Design review of a three-helix minibinder against a bacterial DUF3795 domain protein

The target was a bacterial protein containing a DUF3795 domain, a family named for its unknown function. The sequence used may be one domain of it.

Target sequence: MNRTTRRKFVKGVAGATVCCACFSFNPLAVSETEKENNVQDEKGKEHLAAVCGTYCGACPAYLARHSDDEQIKKRMQKRLSSEPVKAMKGIPNPGWMDGILCDGCLSGGQIALHCQRCAIKLCAGEKQNVTRCSDCNELPCYRISNMINTGLLHRAEYLPNLKKIREMGVQEWVKYEEERWRCPRCSAPLSWYDAECVVCGEPRSKKLFPLSVNDPKSL

The starting binder was a 65-residue minibinder, strongly acidic overall, with three helices and a flexible loop rich in aspartate and glycine between the first two.

Starting design: DDEKKDLRKLIIYLLEYVDKNGDDDDDGGSAIAKSDLKFILRALENGYDPDNIMQDISELLILIF

Backbone model:
């Protein structure tokens, strides 16, 4: 009886709460503890498997924010200072440049402006028992197919990635992708559209989708 | 409509920039950017939400430029 009570305390009362009221649950307010410590939990990396099956660890916006490598950070800074980006001055959405940096859509942190209204992320957020499209029985679906068909090459990996996530589990898939997106020479993180490692110049790994596109989307 | 007009100017500027500066032999990034910018311009003209248009442009700028 008493020993069982101890266990119930551990499992039942979780705090308060209730469960149900997830968001008002800021709970315990240990939020800062939670965010810092839980890098340890999945080793802090399960969020790198995005809702759509993107590996965030190869995203240039994520890497610019999270990489310790100065060449990776400077590359994004140069891109943001380039003439095409300067042409954005005076556009009615002046804050979009500050919204480019991203922690990943499942991180609980900052989400880049162009991902905040992502229909795929929002769809999963409205479904019970779906965190990622790998949890969804409707795959492949119209939302995923539409994104793949826009022609950005990294989106072609959505469906293969989601299949691997189902087969391996999130934690093992993130380990697999981290290794696949690592420079074979210097181990620096590679990014989706780099033709070579920005750290050491090694040519793009053959494990990654090719950058040669002979058939762009029709206009 | 001022927002749509500004986005149209931006997309046209980016198309011209890619034509002028982005033709490196068979660089897939430039070909993709040009094709996607034309698609985005058509979507804008067909009344797609300007916020979605800006989202697509932002992603191209991060990835290609």
């Amino acid at each position: 009886m008493n020993r069982t009570t101890r266990r119930k305390f551990v499992k039942g009362v979780a705090g308060a709460t209730v469960c149900c009221a997830c968001f008002s649950f800021n709970p315990l307010a240990v939020s800062e503890t939670e965010k810092e410590n839980n890098v340890q939990d999945e080793k802090g990396k399960e969020h790198l498997a995005a809702v759509c099956g993107t590996y965030c660890g190869a995203c240039p916006a994520y890497l610019a924010r999270h990489s310790d490598d100065e060449q990776i950070k400077k590359r994004m800074q140069k891109r943001l200072s380039s003439e095409p980006v300067k042409a954005m001055k005076g556009i009615p959405n002046p804050g979009w440049m500050d919204g480019i940096l991203c922690d990943g859509c499942l991180s609980g942190g900052q989400i880049a402006l162009h991902c905040q209204r992502c229909a795929i992320k929002l769809c999963a957020g409205e479904k019970q028992n779906v965190t990622r499209c790998s949890d969804c029985n409707e795959l492949p679906c119209y939302r995923i197919s539409n994104m793949i068909n826009t022609g950005l090459l990294h989106r072609a990996e959505y469906l293969p990635n989601l299949k691997k996530i189902r087969e391996m589990g999130v934690q093992e898939w993130v380990k697999y992708e981290e290794e696949r997106w690592r420079c074979p020479r210097c181990s620096a993180p590679l990014s989706w559209y780099d033709a070579e490692c920005v750290v050491c110049g090694e040519p793009r790994s053959k494990k990654l989708f090719p950058l040669s596109v002979n058939d762009p989307k029709s206009l | 409509d001022d927002e749509k007009k500004d986005l149209r100017k931006l997309i046209i500027y980016l198309l011209e920039y890619v034509d002028k500066n982005g033709d490196d032999d068979d660089d897939g990034g430039s070909a993709i950017a040009k094709s996607d910018l034309k698609f985005i311009l058509r979507a804008l003209e067909n009344g797609y939400d300007p916020d979605n248009i800006m989202q697509d442009i932002s992603e191209l700028l991060i990835l290609i430029f």

The model could not settle on how this design sat against the target, so no contact could be named for it with confidence. Everything here, structures and outcomes alike, was computed rather than measured: the effects are what a structure prediction model expects, and real binding may differ. Each mutant was compared with the baseline, meaning the best design so far.

The first mutant carried A31P, at the start of the binder's helix 2. Predicted affinity was essentially unchanged, and the baseline stayed as it was. Neither version had a trustworthy placement, so contacts explain nothing here. Proline is often tolerated in the first turn of a helix, which may be why the swap did no visible harm.

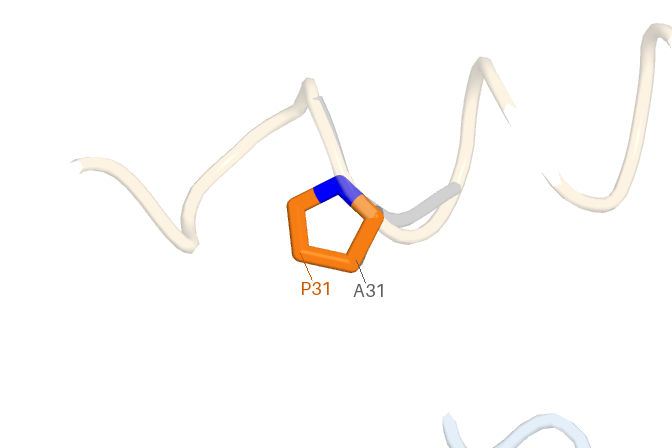
Close-up of A31P with the old binder laid onto the new pose, the old side chain in gray and the new one in orange; no target residue, which would be blue, is close enough to be drawn. These views use one predicted model apiece and draw its polar contacts as dashes; a bond that most other predictions lack is treated as absent in the text.

The next mutant was L14P+E59L, with one swap in the middle of helix 1 and the other in helix 3. It was a poorer predicted binder and was set aside. No reliable contacts existed before or after. Proline inside a helix usually disrupts it, so L14P may have contributed, but the pair cannot be separated.

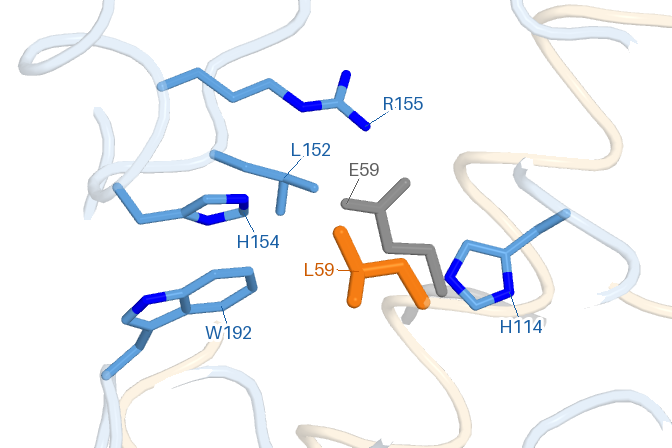
Close-up of E59L, with target residues H114, L152, H154, R155 and W192.

L61E+L63E replaced two leucines of helix 3 with glutamates. The pair was expected to hurt, and the baseline was kept. Again the model gave no dependable position for either side chain. A plausible reason is that two greasy residues became negatively charged, which would cost any nonpolar contact they made.

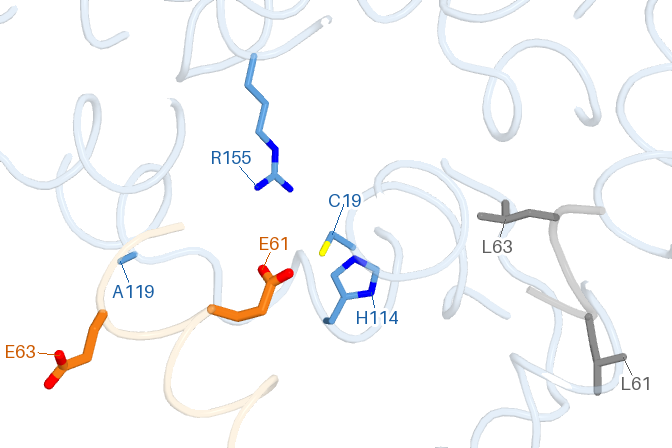
Close-up of L61E and L63E with the old binder laid onto the new pose, and target residues C19, H114, A119 and R155.

Q55M+E59D also fell in helix 3. Predicted affinity barely moved, so neither swap was carried forward. E59D kept the negative charge and shortened the side chain, while Q55M exchanged a polar side chain for a greasy one. With no confident placement, the contacts could not say whether these effects were small or cancelled out.

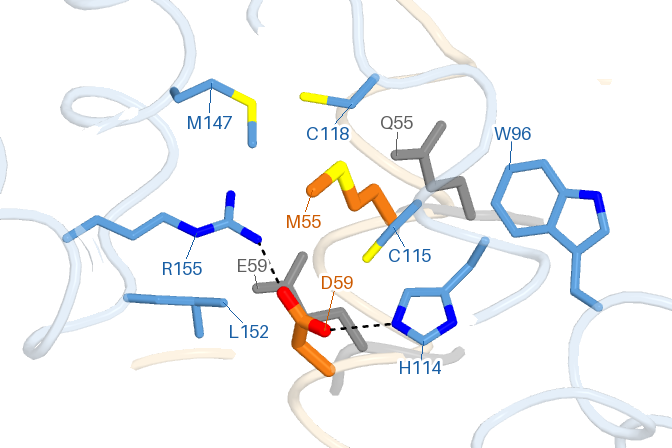
Close-up of Q55M and E59D, with target residues W96, H114, C115, C118, M147, L152 and R155.

D36V was a single swap in the middle of helix 2. It was predicted to stabilize the complex by a large margin, and it became the new baseline. D36 had no confident contacts, whereas V36 lay against the target's G151 and L152. Aspartate's charge is a poor match for leucine, so a small nonpolar side chain probably suited this spot better.

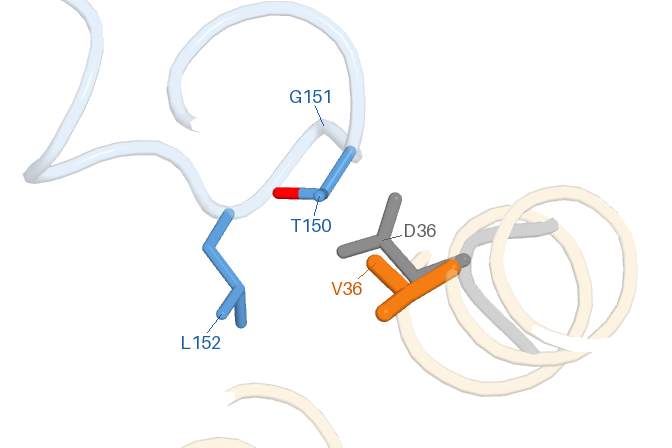
Close-up of D36V with the old binder laid onto the new pose, and target residues T150, G151 and L152.

D6F, near the start of helix 1, was tried on that baseline. It made no real difference to predicted affinity, and D6 was retained. The aspartate had no lasting contact with the target, while F6 rested against I91. That added nonpolar contact apparently brought little at this end of the helix.

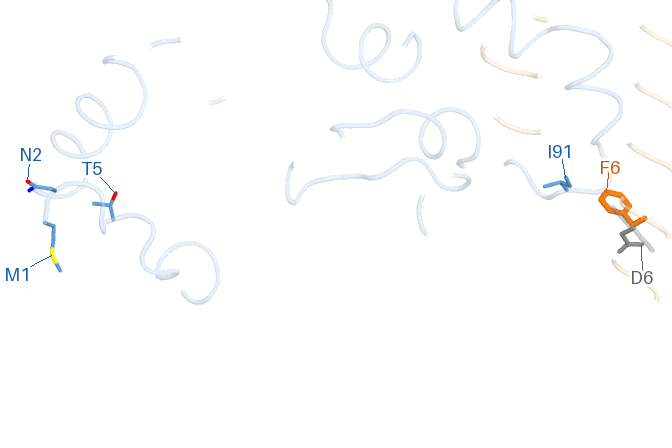
Close-up of D6F, with target residues M1, N2, T5 and I91.

Q55L+E59M changed two helix 3 positions together. The mutant was a poorer predicted binder, and the baseline stood. Q55 had touched H114 and C118; L55 touched H114 and R117. E59 had hydrogen-bonded to H154 and formed a salt bridge with R155, but M59 only leaned on H114. The binder also shifted, and D56 lost its own salt bridge with R155. Losing negative charge beside R155 is a likely part of the cost, although Q55L may have added to it.

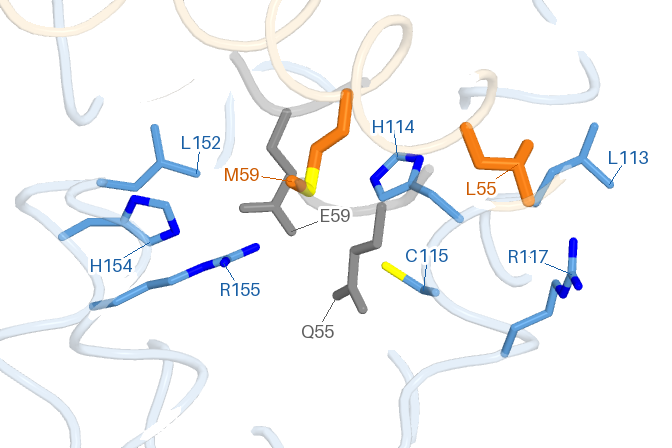
Close-up of Q55L and E59M, with target residues L113, H114, C115, R117, L152, H154 and R155.

F39I+I62E paired a helix 2 swap with one near the end of helix 3. It was expected to hurt badly, and it was dropped. In the baseline, F39 lay against N149 and T150, while I62 sat against M76 and I100 and its backbone hydrogen-bonded to R79. The mutant had no confident placement at all. Putting a charge where isoleucine had met M76 and I100 is a reasonable suspect, but F39I was not tested alone.

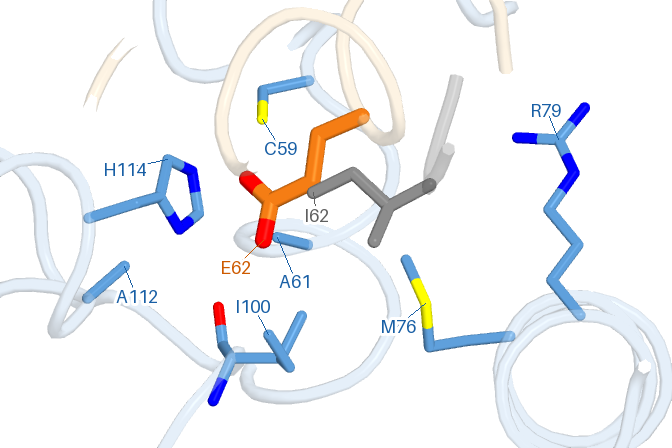
Close-up of I62E with the variant laid onto the earlier design's pose, and target residues C59, A61, M76, R79, I100, A112 and H114.

F39K+S58A combined a helix 2 swap with one in helix 3. This mutant was a better predicted binder and became the baseline. K39 kept the contact with T150 but lost the one with N149; A58 stayed against H114, as S58 had. D56 also came to touch T150. These small changes do not clearly explain the gain, nor show which swap mattered.

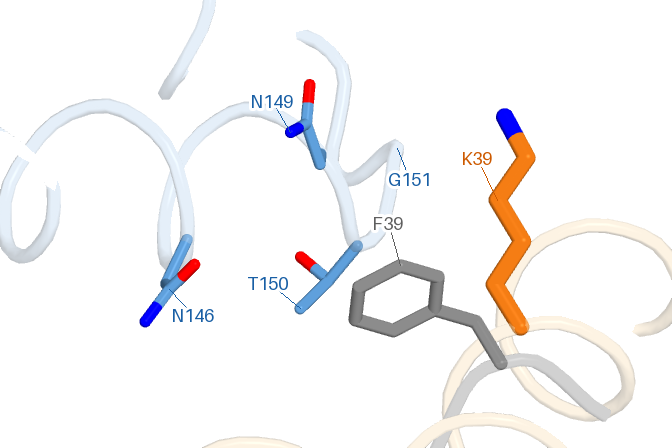
Close-up of F39K, with target residues N146, N149, T150 and G151.

L63T+I64V trimmed two neighbouring side chains at the end of helix 3. Predicted affinity was higher, and both swaps were carried forward. T63 still met P60, W192 and Y193, with its backbone hydrogen-bonded to R79, and V64 still met Y193. New contacts appeared elsewhere: D6 with P92, L10 with I91 and E59 with L152. The smaller side chains may have let the binder settle more closely, though the contacts do not prove it.

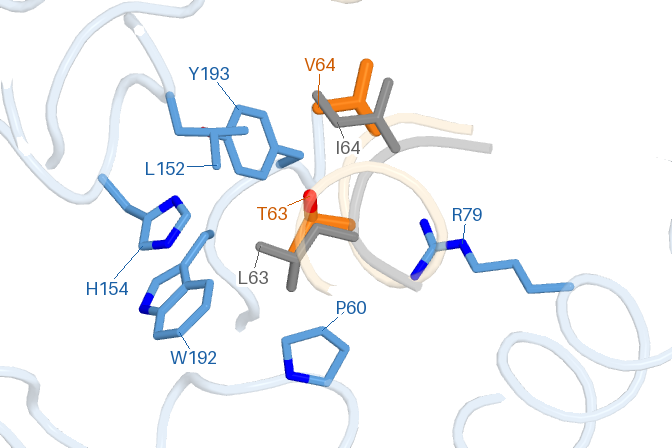
Close-up of L63T and I64V, with target residues P60, R79, L152, H154, W192 and Y193.

A31P was then tried again on the improved baseline. It was once more expected to make little difference, and A31 stayed. Both alanine and proline only grazed V213, so there was little contact to gain or lose.

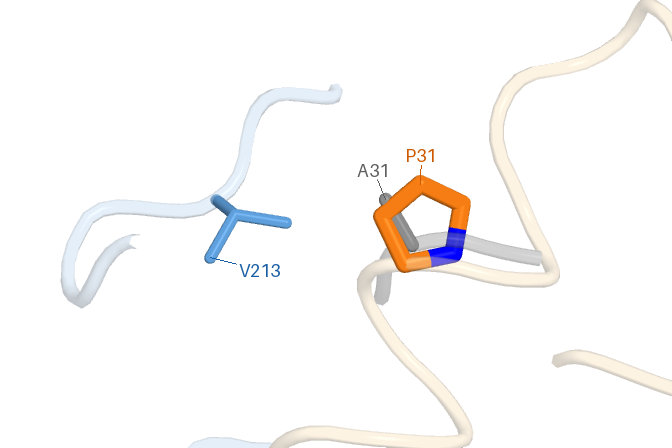
Close-up of A31P, with target residue V213.

K39N+L60E placed one swap in helix 2 and one in helix 3. The pair was predicted to destabilize the complex severely, and the baseline was kept. N39 touched G151 instead of T150. E60 kept L60's contact with L152 and added a hydrogen bond to H154 and a salt bridge with R155, yet the binder shifted and D6 lost P92. E59 already served H154 and R155, so a second acid there may have been redundant and out of place beside L152. K39N may also have contributed.

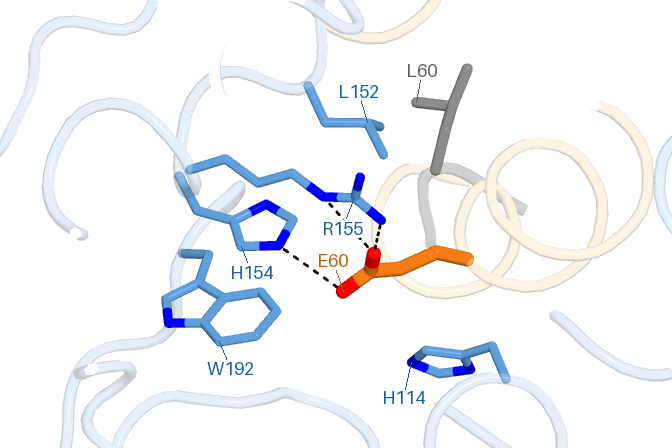
Close-up of L60E with the old binder laid onto the new pose, and target residues H114, L152, H154, R155 and W192.

S35N+E59D joined a helix 2 swap to one in helix 3. It was a better predicted binder and replaced the baseline. S35 had only brushed V213; the larger N35 rested firmly against it. D59 gave up packing with H154 but kept the hydrogen bond to it, the salt bridge with R155 and the contact with L152. Elsewhere, I32 reached L211, T63 reached H154 and F65's backbone hydrogen-bonded to R79, while D51 lost R117. Fuller contact at V213 may have helped, but the two swaps were not separated.

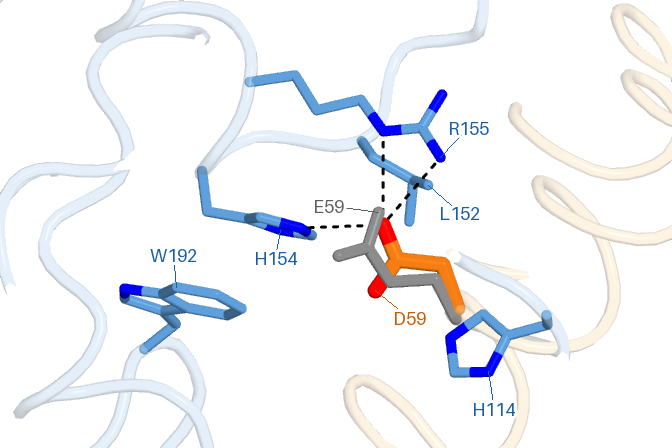
Close-up of E59D, with target residues H114, L152, H154, R155 and W192.

L61M+F65S changed the end of helix 3 and the residue just after it. Predicted affinity was far lower, and neither swap was kept. L61 had touched P84, V85 and M88; M61 lost V85. F65 had sat against P84 with its backbone hydrogen-bonded to R79, but S65 made only faint contact there. I32 lost Y193 and L211, and N35 lost V213. Replacing a large aromatic side chain with a small polar one probably weakened this edge, though L61M's share is unknown.

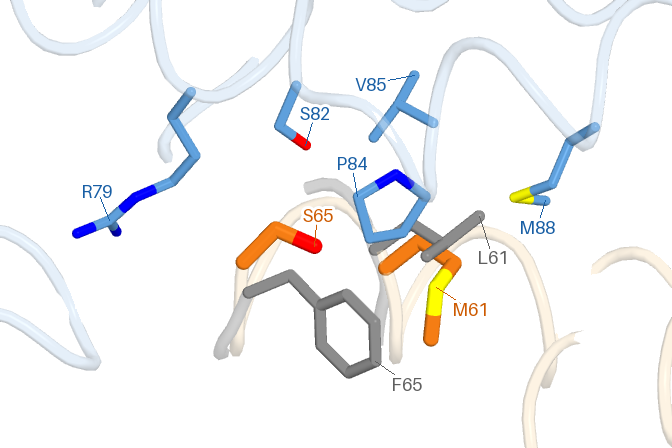
Close-up of L61M and F65S, with target residues R79, S82, P84, V85 and M88.

K39S+T63R altered helix 2 and the end of helix 3. The mutant was expected to hurt greatly, so the baseline remained. S39 made only slight contact with N149 and T150, where K39 had rested on T150. R63 kept P60, W192 and Y193 but lost H154. D59 exchanged its hydrogen bond to H154 for one to H114 and lost L152, and N35 lost V213. Arginine's charge may fit poorly in this largely nonpolar pocket, but K39S could share the blame.

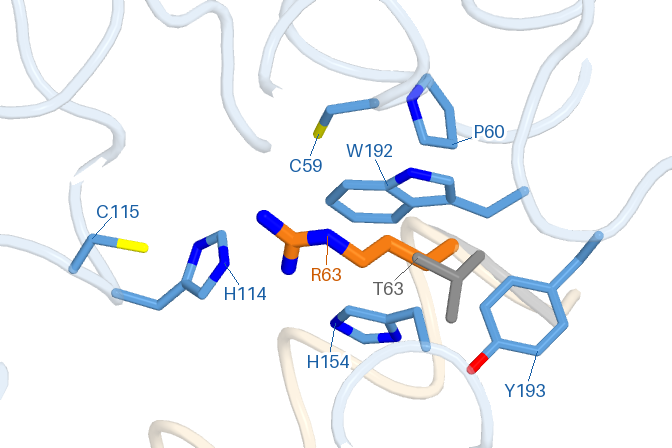
Close-up of T63R, with target residues C59, P60, H114, C115, H154, W192 and Y193.

That closed the trials. The best design was the baseline carrying S35N, D36V, F39K, S58A, E59D, L63T and I64V. It was a far better predicted binder than the starting design, and its computed interface was confident.

Final design: DDEKKDLRKLIIYLLEYVDKNGDDDDDGGSAIAKNVLKKILRALENGYDPDNIMQDIADLLITVF

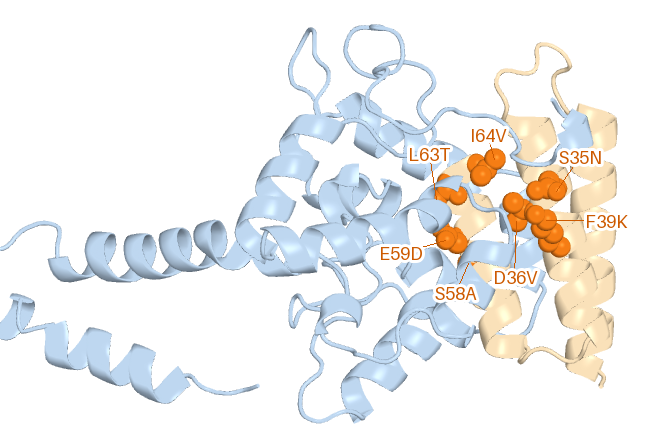
The whole final complex, with the target in pale blue, the binder in pale orange and the side chains that differ from the start as orange spheres.

For this target, the predictions favor a binder whose helix 3 carries most of the interface. Position 59 should keep an acid, preferably aspartate in the final setting, to reach H154 and R155; both mutants with a greasy residue there were predicted to be worse, though each had a second swap. D56 supports it with its own salt bridge to R155. Positions 60, 61 and 62 favor nonpolar side chains against L152, the P84, V85 and M88 patch, and M76 with I100. Glutamate at any of them appeared only in poorer predicted binders, always alongside another swap. Position 63 favors a small, uncharged residue such as threonine near P60, H154, W192 and Y193, and phenylalanine at 65 is worth keeping against P84.

Helix 2 supplies the second strip of contact. Valine at 36, against G151 and L152, has the clearest support because it was tested alone. Asparagine at 35 and lysine at 39 belong to the best design, but their separate contributions remain unresolved. I32 adds nonpolar contact with L153, Y193, L211 and V213. In helix 1, L10, Y13, L14 and Y17 cover A87, M88, I91 and P84, so greasy and aromatic side chains look suitable there, while proline at 14 is best avoided. Changes at 6 and 31 offered little. Above all, the predictions warn against placing new charges in the nonpolar parts of helix 3, even when a new salt bridge seems to be the reward.